Nanobody design against an ArsR family regulator from Rhodococcus

The target is a DNA-binding transcriptional regulator of the ArsR family from Rhodococcus.

Target sequence: MPEQHTEIRRPSLPLADVLKALGDPTRLEIIRQMSVDGEVACTTLEKTLHVSKATISYHIKTLHNVDLVTIRKEGRFYFYALRADALEAYVPGFSAHLRTLPRI

Starting nanobody, numbered sequentially along its chain: QVQLVESGGGLVQPGGSLRLSCAASGISLSDDKVGWYRQAPGKQRELVARSTSVGLTGYADSVKGRFTISRDNDKSTVYLQMNSLKPEDTAVYYCNIEIFEVEEPLYSESWGQGTQVTVSS

This is the structural model for those sequences.
């Protein structure tokens, strides 16, 4: 039987890239806030993390690239939500654990 | 300012192939998240394929093994190779780019006008 030469039609989700996206203190705190509060405004993250909108957007892009967050734009305001089902599929129990962690 | 133009749609028999192209202007396509969506009459728009800056590609279950997303950043063009086409693949196909910036607007989406794909004998 002819053997298929590539597996590009069945891409695996690279756990290593997901773990890299999670492996940052700022991104973990963003995820924790979304886990507790649900949808979180960019302006709220500016205040709680003491970083610029550009820095937040960079972290959100990193999480979005691995399908962990959704983005809702309302005029010039941005709101972020966790794809809890995606995170659970990659790292079972992680969301529940994050909700138990203290705030920074 | 960002404009997306799809091409390559048409009428094809079942089992056939088509290659869709999405030419982007007003942006240098580099590490942006790109995707192909489709919408059949009376149905919700659904994600078909996507590609991220980290090389992650994803496909809807209904198209895995038959469709391949790719991009040529030098030409600012995104492609969808569609093989082994089925009547249920009949839809308008839309190209999408999600753009992150360091200045306002920090996030935006751009959509093409769509290209019709019809799979029928």
């Amino acid at each position: 039987m002819p053997e298929q030469h590539t597996e590009i039609r069945r891409p695996s989700l690279p756990l290593a890239d997901v773990l890299k996206a999670l492996g940052d203190p700022t991104r973990l705190e963003i995820i924790r806030q979304m886990s507790v509060d649900g949808e979180v405004a960019c302006t709220t993250l500016e205040k709680t993390l003491h970083v610029s909108k550009a820095t937040i957007s960079y972290h959100i892009k990193t999480l979005h690239n691995v399908d962990l967050v959704t983005i809702r734009k309302e005029g010039r305001f941005y709101f972020y939500a966790l794809r809890a089902d995606a995170l659970e599929a990659y790292v079972p129990g992680f969301s529940a654990h994050l909700r138990t962690l203290p705030r920074i | 300012q960002v404009q997306l133009v799809e091409s390559g749609g048409g009428l094809v028999q079942p089992g056939g192939s088509l290659r869709l192209s999405c030419a982007a202007s007003g942006i240098s396509l580099s590490d942006d998240k790109v995707g192909w969506y489709r919408q059949a009459p009376g149905k919700q728009r659904e994600l078909v394929a996507r590609s991220t800056s980290v090389g992650l590609t994803g496909y809807a279950d209904s198209v895995k093994g038959r469709f391949t997303i790719s991009r040529d950043n030098d030409k600012s063009t995104v492609y969808l190779q569609m093989n082994s086409l089925k009547p249920e693949d009949t839809a308008v196909y839309y190209c999408n780019i999600e753009i992150f910036e360091v200045e306002e607007p920090l996030y935006s989406e751009s959509w093409g006008q769509g290209t019709q794909v019809t799979v029928s004998s």

All structures and effects on binding described here are computed predictions, not measurements.

The first trial introduces K33T in CDR1 and L56I in CDR2, and here the mutations greatly raise predicted binding. T33 stays against target H64 but gives up the lysine's hydrogen bond to that backbone and its salt bridge with target D67. I56 keeps target L13 and trades P14 for D17 and N65. The pose shifts, and binder R50 takes over the bond to the H64 backbone. Neither mutation can be credited alone, and both carry forward as the reference, the best design so far.

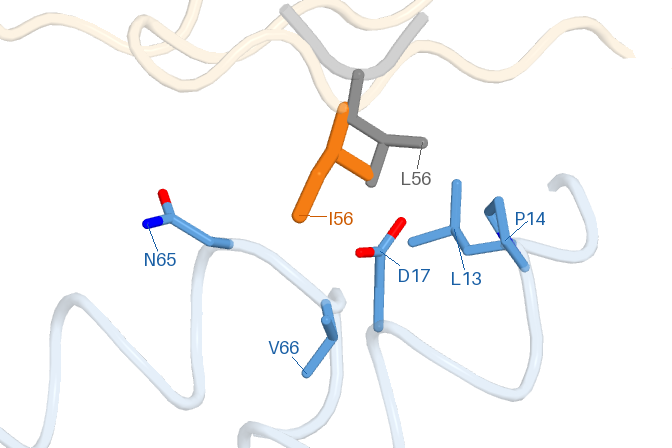
L56I near target L13, P14, D17 and N65, with the old side chain in gray, the new one in orange and target residues in blue. Only one of the repeated predictions is pictured each time, with dashes for its possible hydrogen bonds; the discussion ignores those that don't recur across predictions.

Predicted affinity following G58R, in CDR2, turns out higher. Glycine only grazes target P11 and L13, whereas arginine lies against target D67 and R83 and forms a salt bridge with D67, which apparently outweighs the like charge of R83. The pose moves again, bringing binder T52, S53 and V54 into new contacts with target N65. This design becomes the reference.

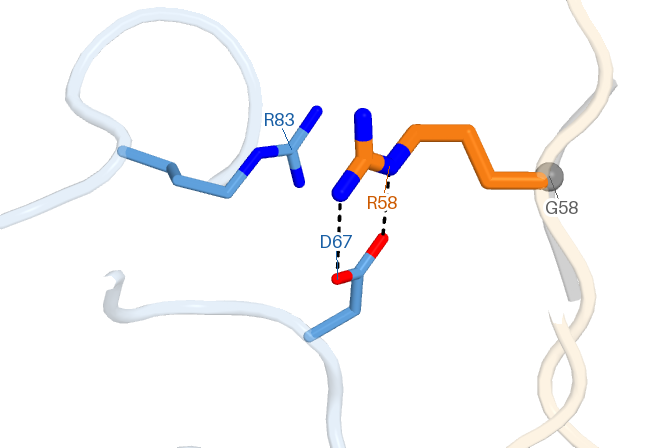
G58R with target D67 and R83, the old binder laid onto the new pose.

For P105V in CDR3, predicted binding goes down sharply. Proline skims target K73 and Y78, while valine packs against K53, A54, S57 and Y78. However, binder E104 loses its hydrogen bond to Y78, and CDR1 loses contacts with target K61 and H64. Proline restricts the backbone, so it may hold the loop in a shape that suits its neighbors.

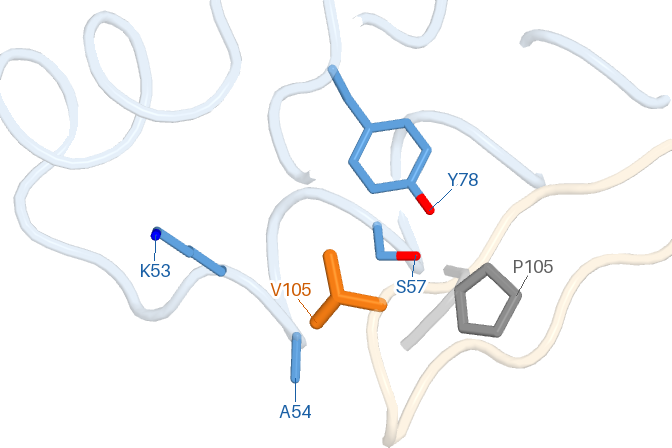
P105V with target K53, A54, S57 and Y78.

The sequence containing R58K is predicted to bind more loosely. Lysine keeps the positive charge but hardly reaches target D67, and the salt bridge disappears. Arginine's longer reach and broad guanidinium group probably matter here, so R58 stays.

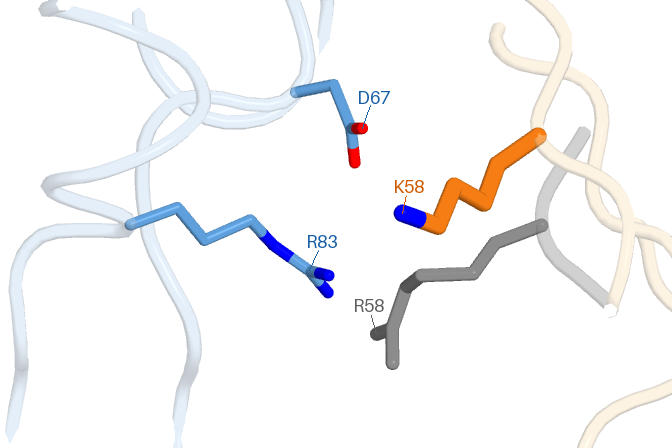
R58K with target D67 and R83.

Here T33H lowers predicted binding. Histidine packs against target H64, as threonine does, and adds a hydrogen bond to it. The contacts do not explain the decline, though the ring may be too bulky for this spot.

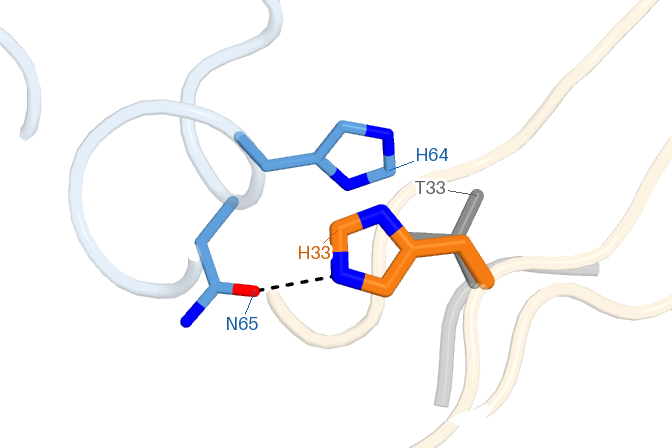
T33H with target H64 and N65.

Modelled affinity following T33A and P105V together turns out much lower. Alanine scarcely meets target H64, and valine again settles against the target helix at K53, A54 and S57. The pose shifts, breaking the salt bridge from binder D31 to target K61 and the bond from binder E104 to target Y78. P105V is the likelier cause, since it produces a similar drop alone.

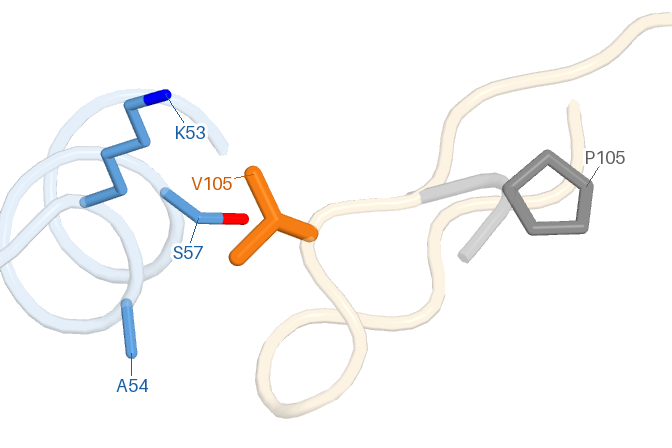
P105V with target K53, A54 and S57, the old binder laid onto the new pose.

With V54I in CDR2 and S108D in CDR3, predicted binding stays put. Isoleucine keeps valine's contact with target N65 and extends to D17. Aspartate forms a salt bridge with target K73, where serine has no stable partner. Such a charge pair may only repay the cost of shedding water. Neither mutation is kept.

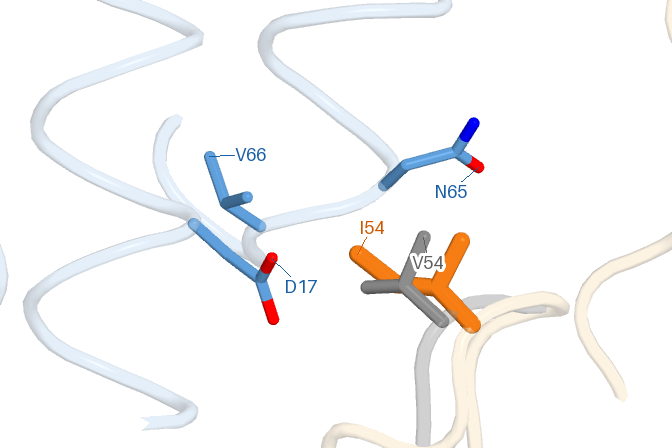
V54I with target D17, N65 and V66.

The sequence containing T33A alone is expected to bind about as tightly as the reference. Most of the packing against target H64 goes, so threonine's own contact seems to contribute little. This supports P105V as the source of the earlier pair's decline. The reference keeps T33.

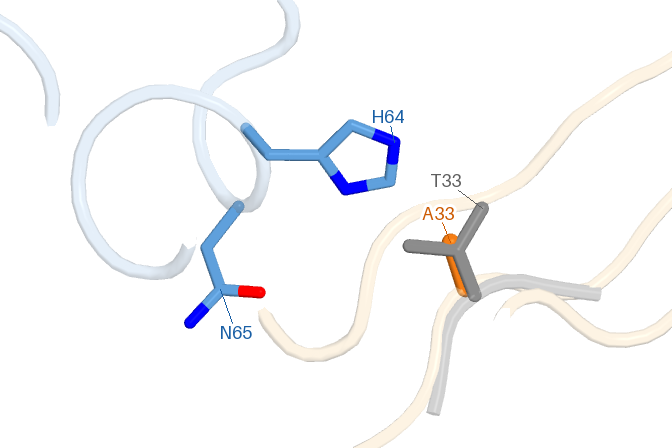
T33A with target H64 and N65.

Here D32Y in CDR1 and L106Y in CDR3 lower predicted binding. Neither residue at binder position 32 makes a lasting target contact. Y106 retains leucine's packing on target K53, S57 and Y78 and its backbone bond to Y78, and adds A54. The contacts offer no clear cause, and either mutation could be responsible.

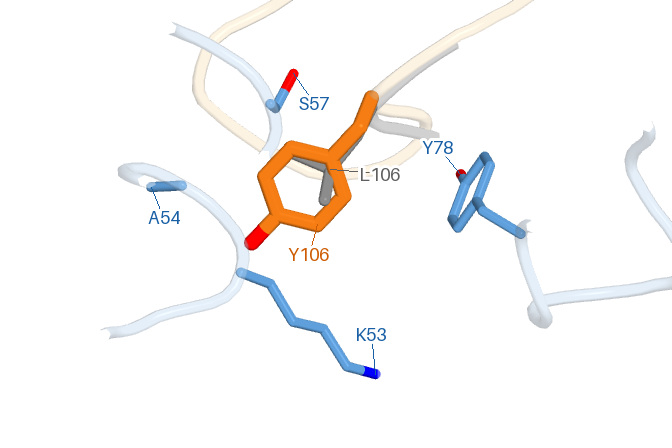
L106Y with target K53, A54, S57 and Y78.

Predicted affinity following F100H, in CDR3, turns out far lower. Phenylalanine rests against target K61, H64 and I71, but with histidine the complex cannot be placed reliably, so there are no new contacts to compare. The smaller, more polar ring is probably a poor substitute on a patch formed by isoleucine, a histidine ring and the aliphatic stem of lysine.

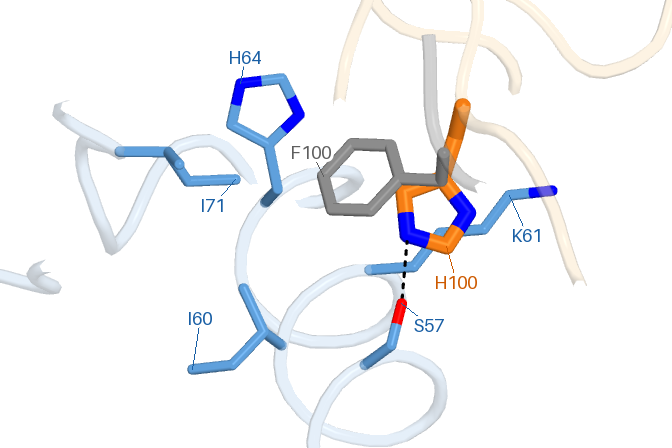
F100H with target I60, K61, H64 and I71.

On restoring the original lysine with T33K, predicted binding goes down. K33 packs on target H64 and regains its salt bridge with D67, but the pose shifts and binder R50 loses its bonds to both. Lysine may compete with R50 for the same partners. Taken with the histidine and alanine results, this suggests that position 33 does best when small.

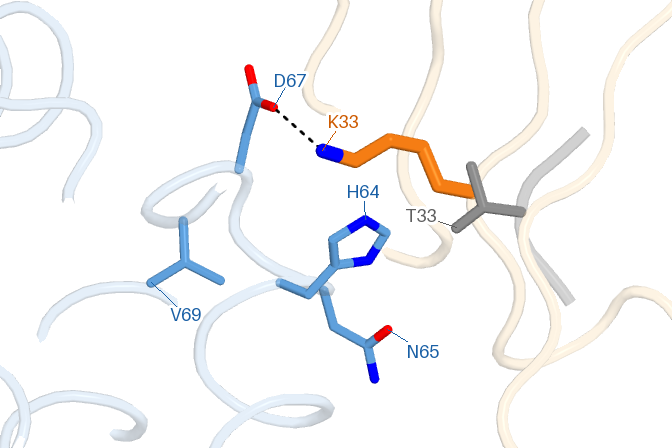
T33K with target H64, N65 and D67.

The sequence containing D32Y and S108D is predicted to bind more loosely. Y32 again finds no steady partner and D108 again pairs with target K73, while binder D31 loses its salt bridge with target K61. Suspicion falls on D32Y, which appears in both weaker pairs, perhaps through an effect on CDR1 shape, but it is never tested alone.

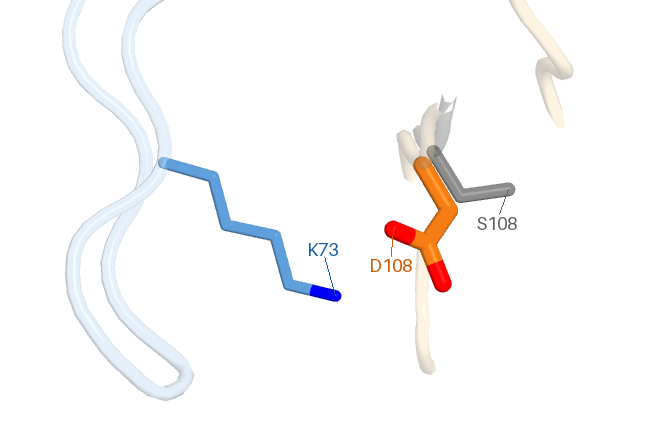
S108D with target K73.

Here V54I alone keeps predicted binding steady. The extra methyl group brings target D17 into reach alongside N65, but a nonpolar touch on a charged residue probably offers little. This also implies that S108D adds little when paired with it. V54 stays.

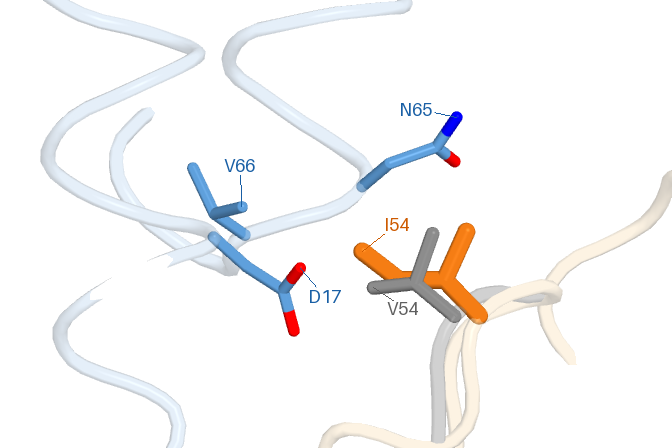
V54I with target D17, N65 and V66.

Computed affinity following Y107M, in CDR3, turns out much lower. Tyrosine packs against target I71 and Y78, whereas methionine keeps only I71. Farther away, binder D31 lets go of target K61, and binder S53 and V54 leave target N65. A flat, rigid ring against these strand residues seems to steady the wider interface in a way that a flexible chain cannot.

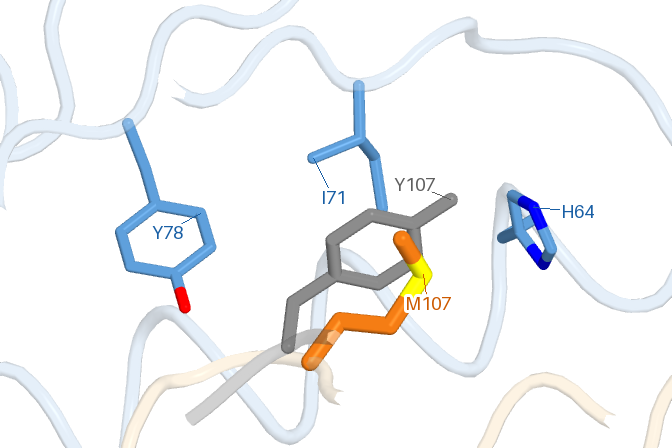
Y107M with target H64, I71 and Y78.

For L29I in CDR1, predicted binding stays about the same, and the mutation is not kept. Neither side chain holds a contact with the target. Binder D31 loses its salt bridge with target K61 at no evident cost, so that loss is unlikely to explain the earlier declines by itself.

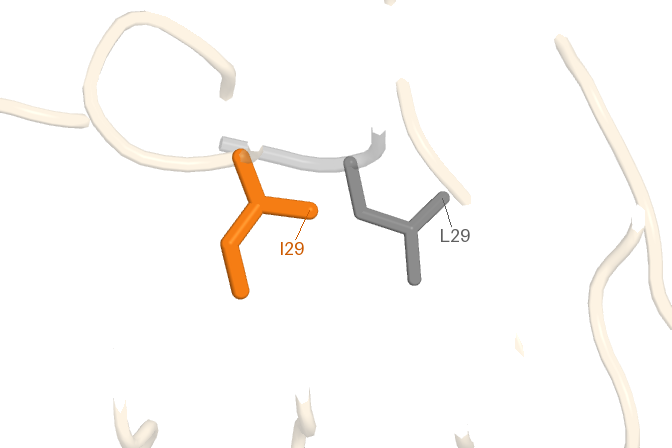
L29I, with no target residue close enough to be drawn.

The sequence containing V54I and P105V is predicted to bind more loosely. I54 adds target D17 as before, and V105 again lies on target K53, A54 and S57. Binder L106 loses its packing on K53 and S57, and binder E104 its bond to target Y78. Since V54I alone is neutral, the likely cause is valine at 105 displacing its neighbors.

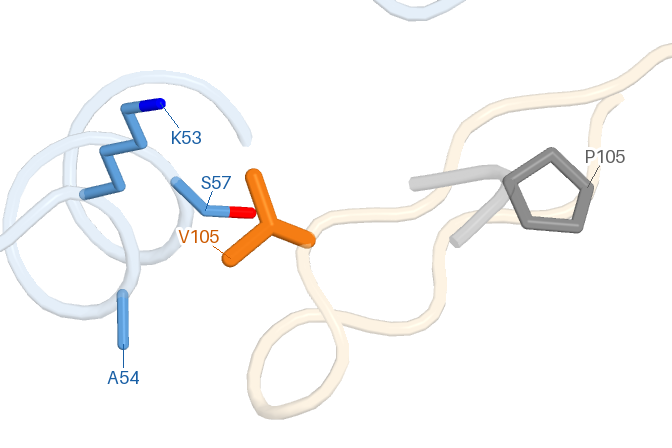
P105V with target K53, A54 and S57, the old binder laid onto the new pose.

The best design overall carries K33T, L56I and G58R, and is predicted to bind far better than the start, with a confidently modelled interface.

Final sequence: QVQLVESGGGLVQPGGSLRLSCAASGISLSDDTVGWYRQAPGKQRELVARSTSVGITRYADSVKGRFTISRDNDKSTVYLQMNSLKPEDTAVYYCNIEIFEVEEPLYSESWGQGTQVTVSS

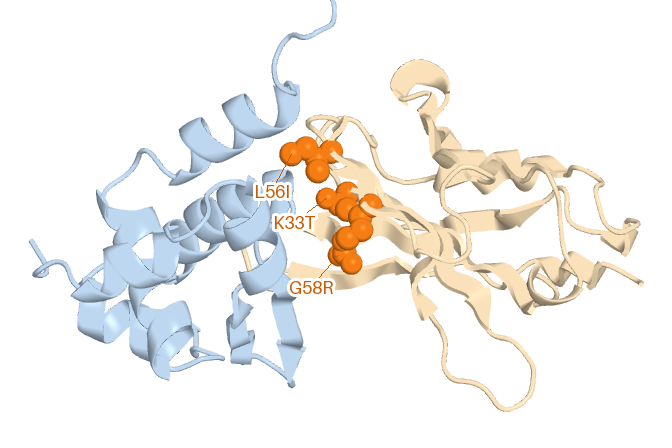
The whole final complex, with the target in pale blue, the binder in pale orange and side chains that differ from the start as orange spheres.

Against this target, the predictions favor a CDR3 with hydrophobic rings at 100 and 107: phenylalanine against target K61, H64 and I71, and tyrosine against target I71 and Y78. They favor proline at 105, which appears to keep binder E104 bonded to target Y78 and binder L106 against target K53 and S57. Target D67 is best met by arginines at binder positions 50 and 58, with a small residue, threonine or alanine, at 33 beside target H64. In the best model, binder R50 and E98 hydrogen-bond to H64, binder residues 52 to 54 surround target N65, and binder I56 covers target P14 and V66.

The predictions disfavor histidine at 100, methionine at 107, valine at 105, lysine at 58, and lysine or histidine at 33, with a less certain warning against tyrosine at 32. Extra contacts to target D17 or K73 bring no predicted gain, and a new contact deserves caution whenever it displaces an established one.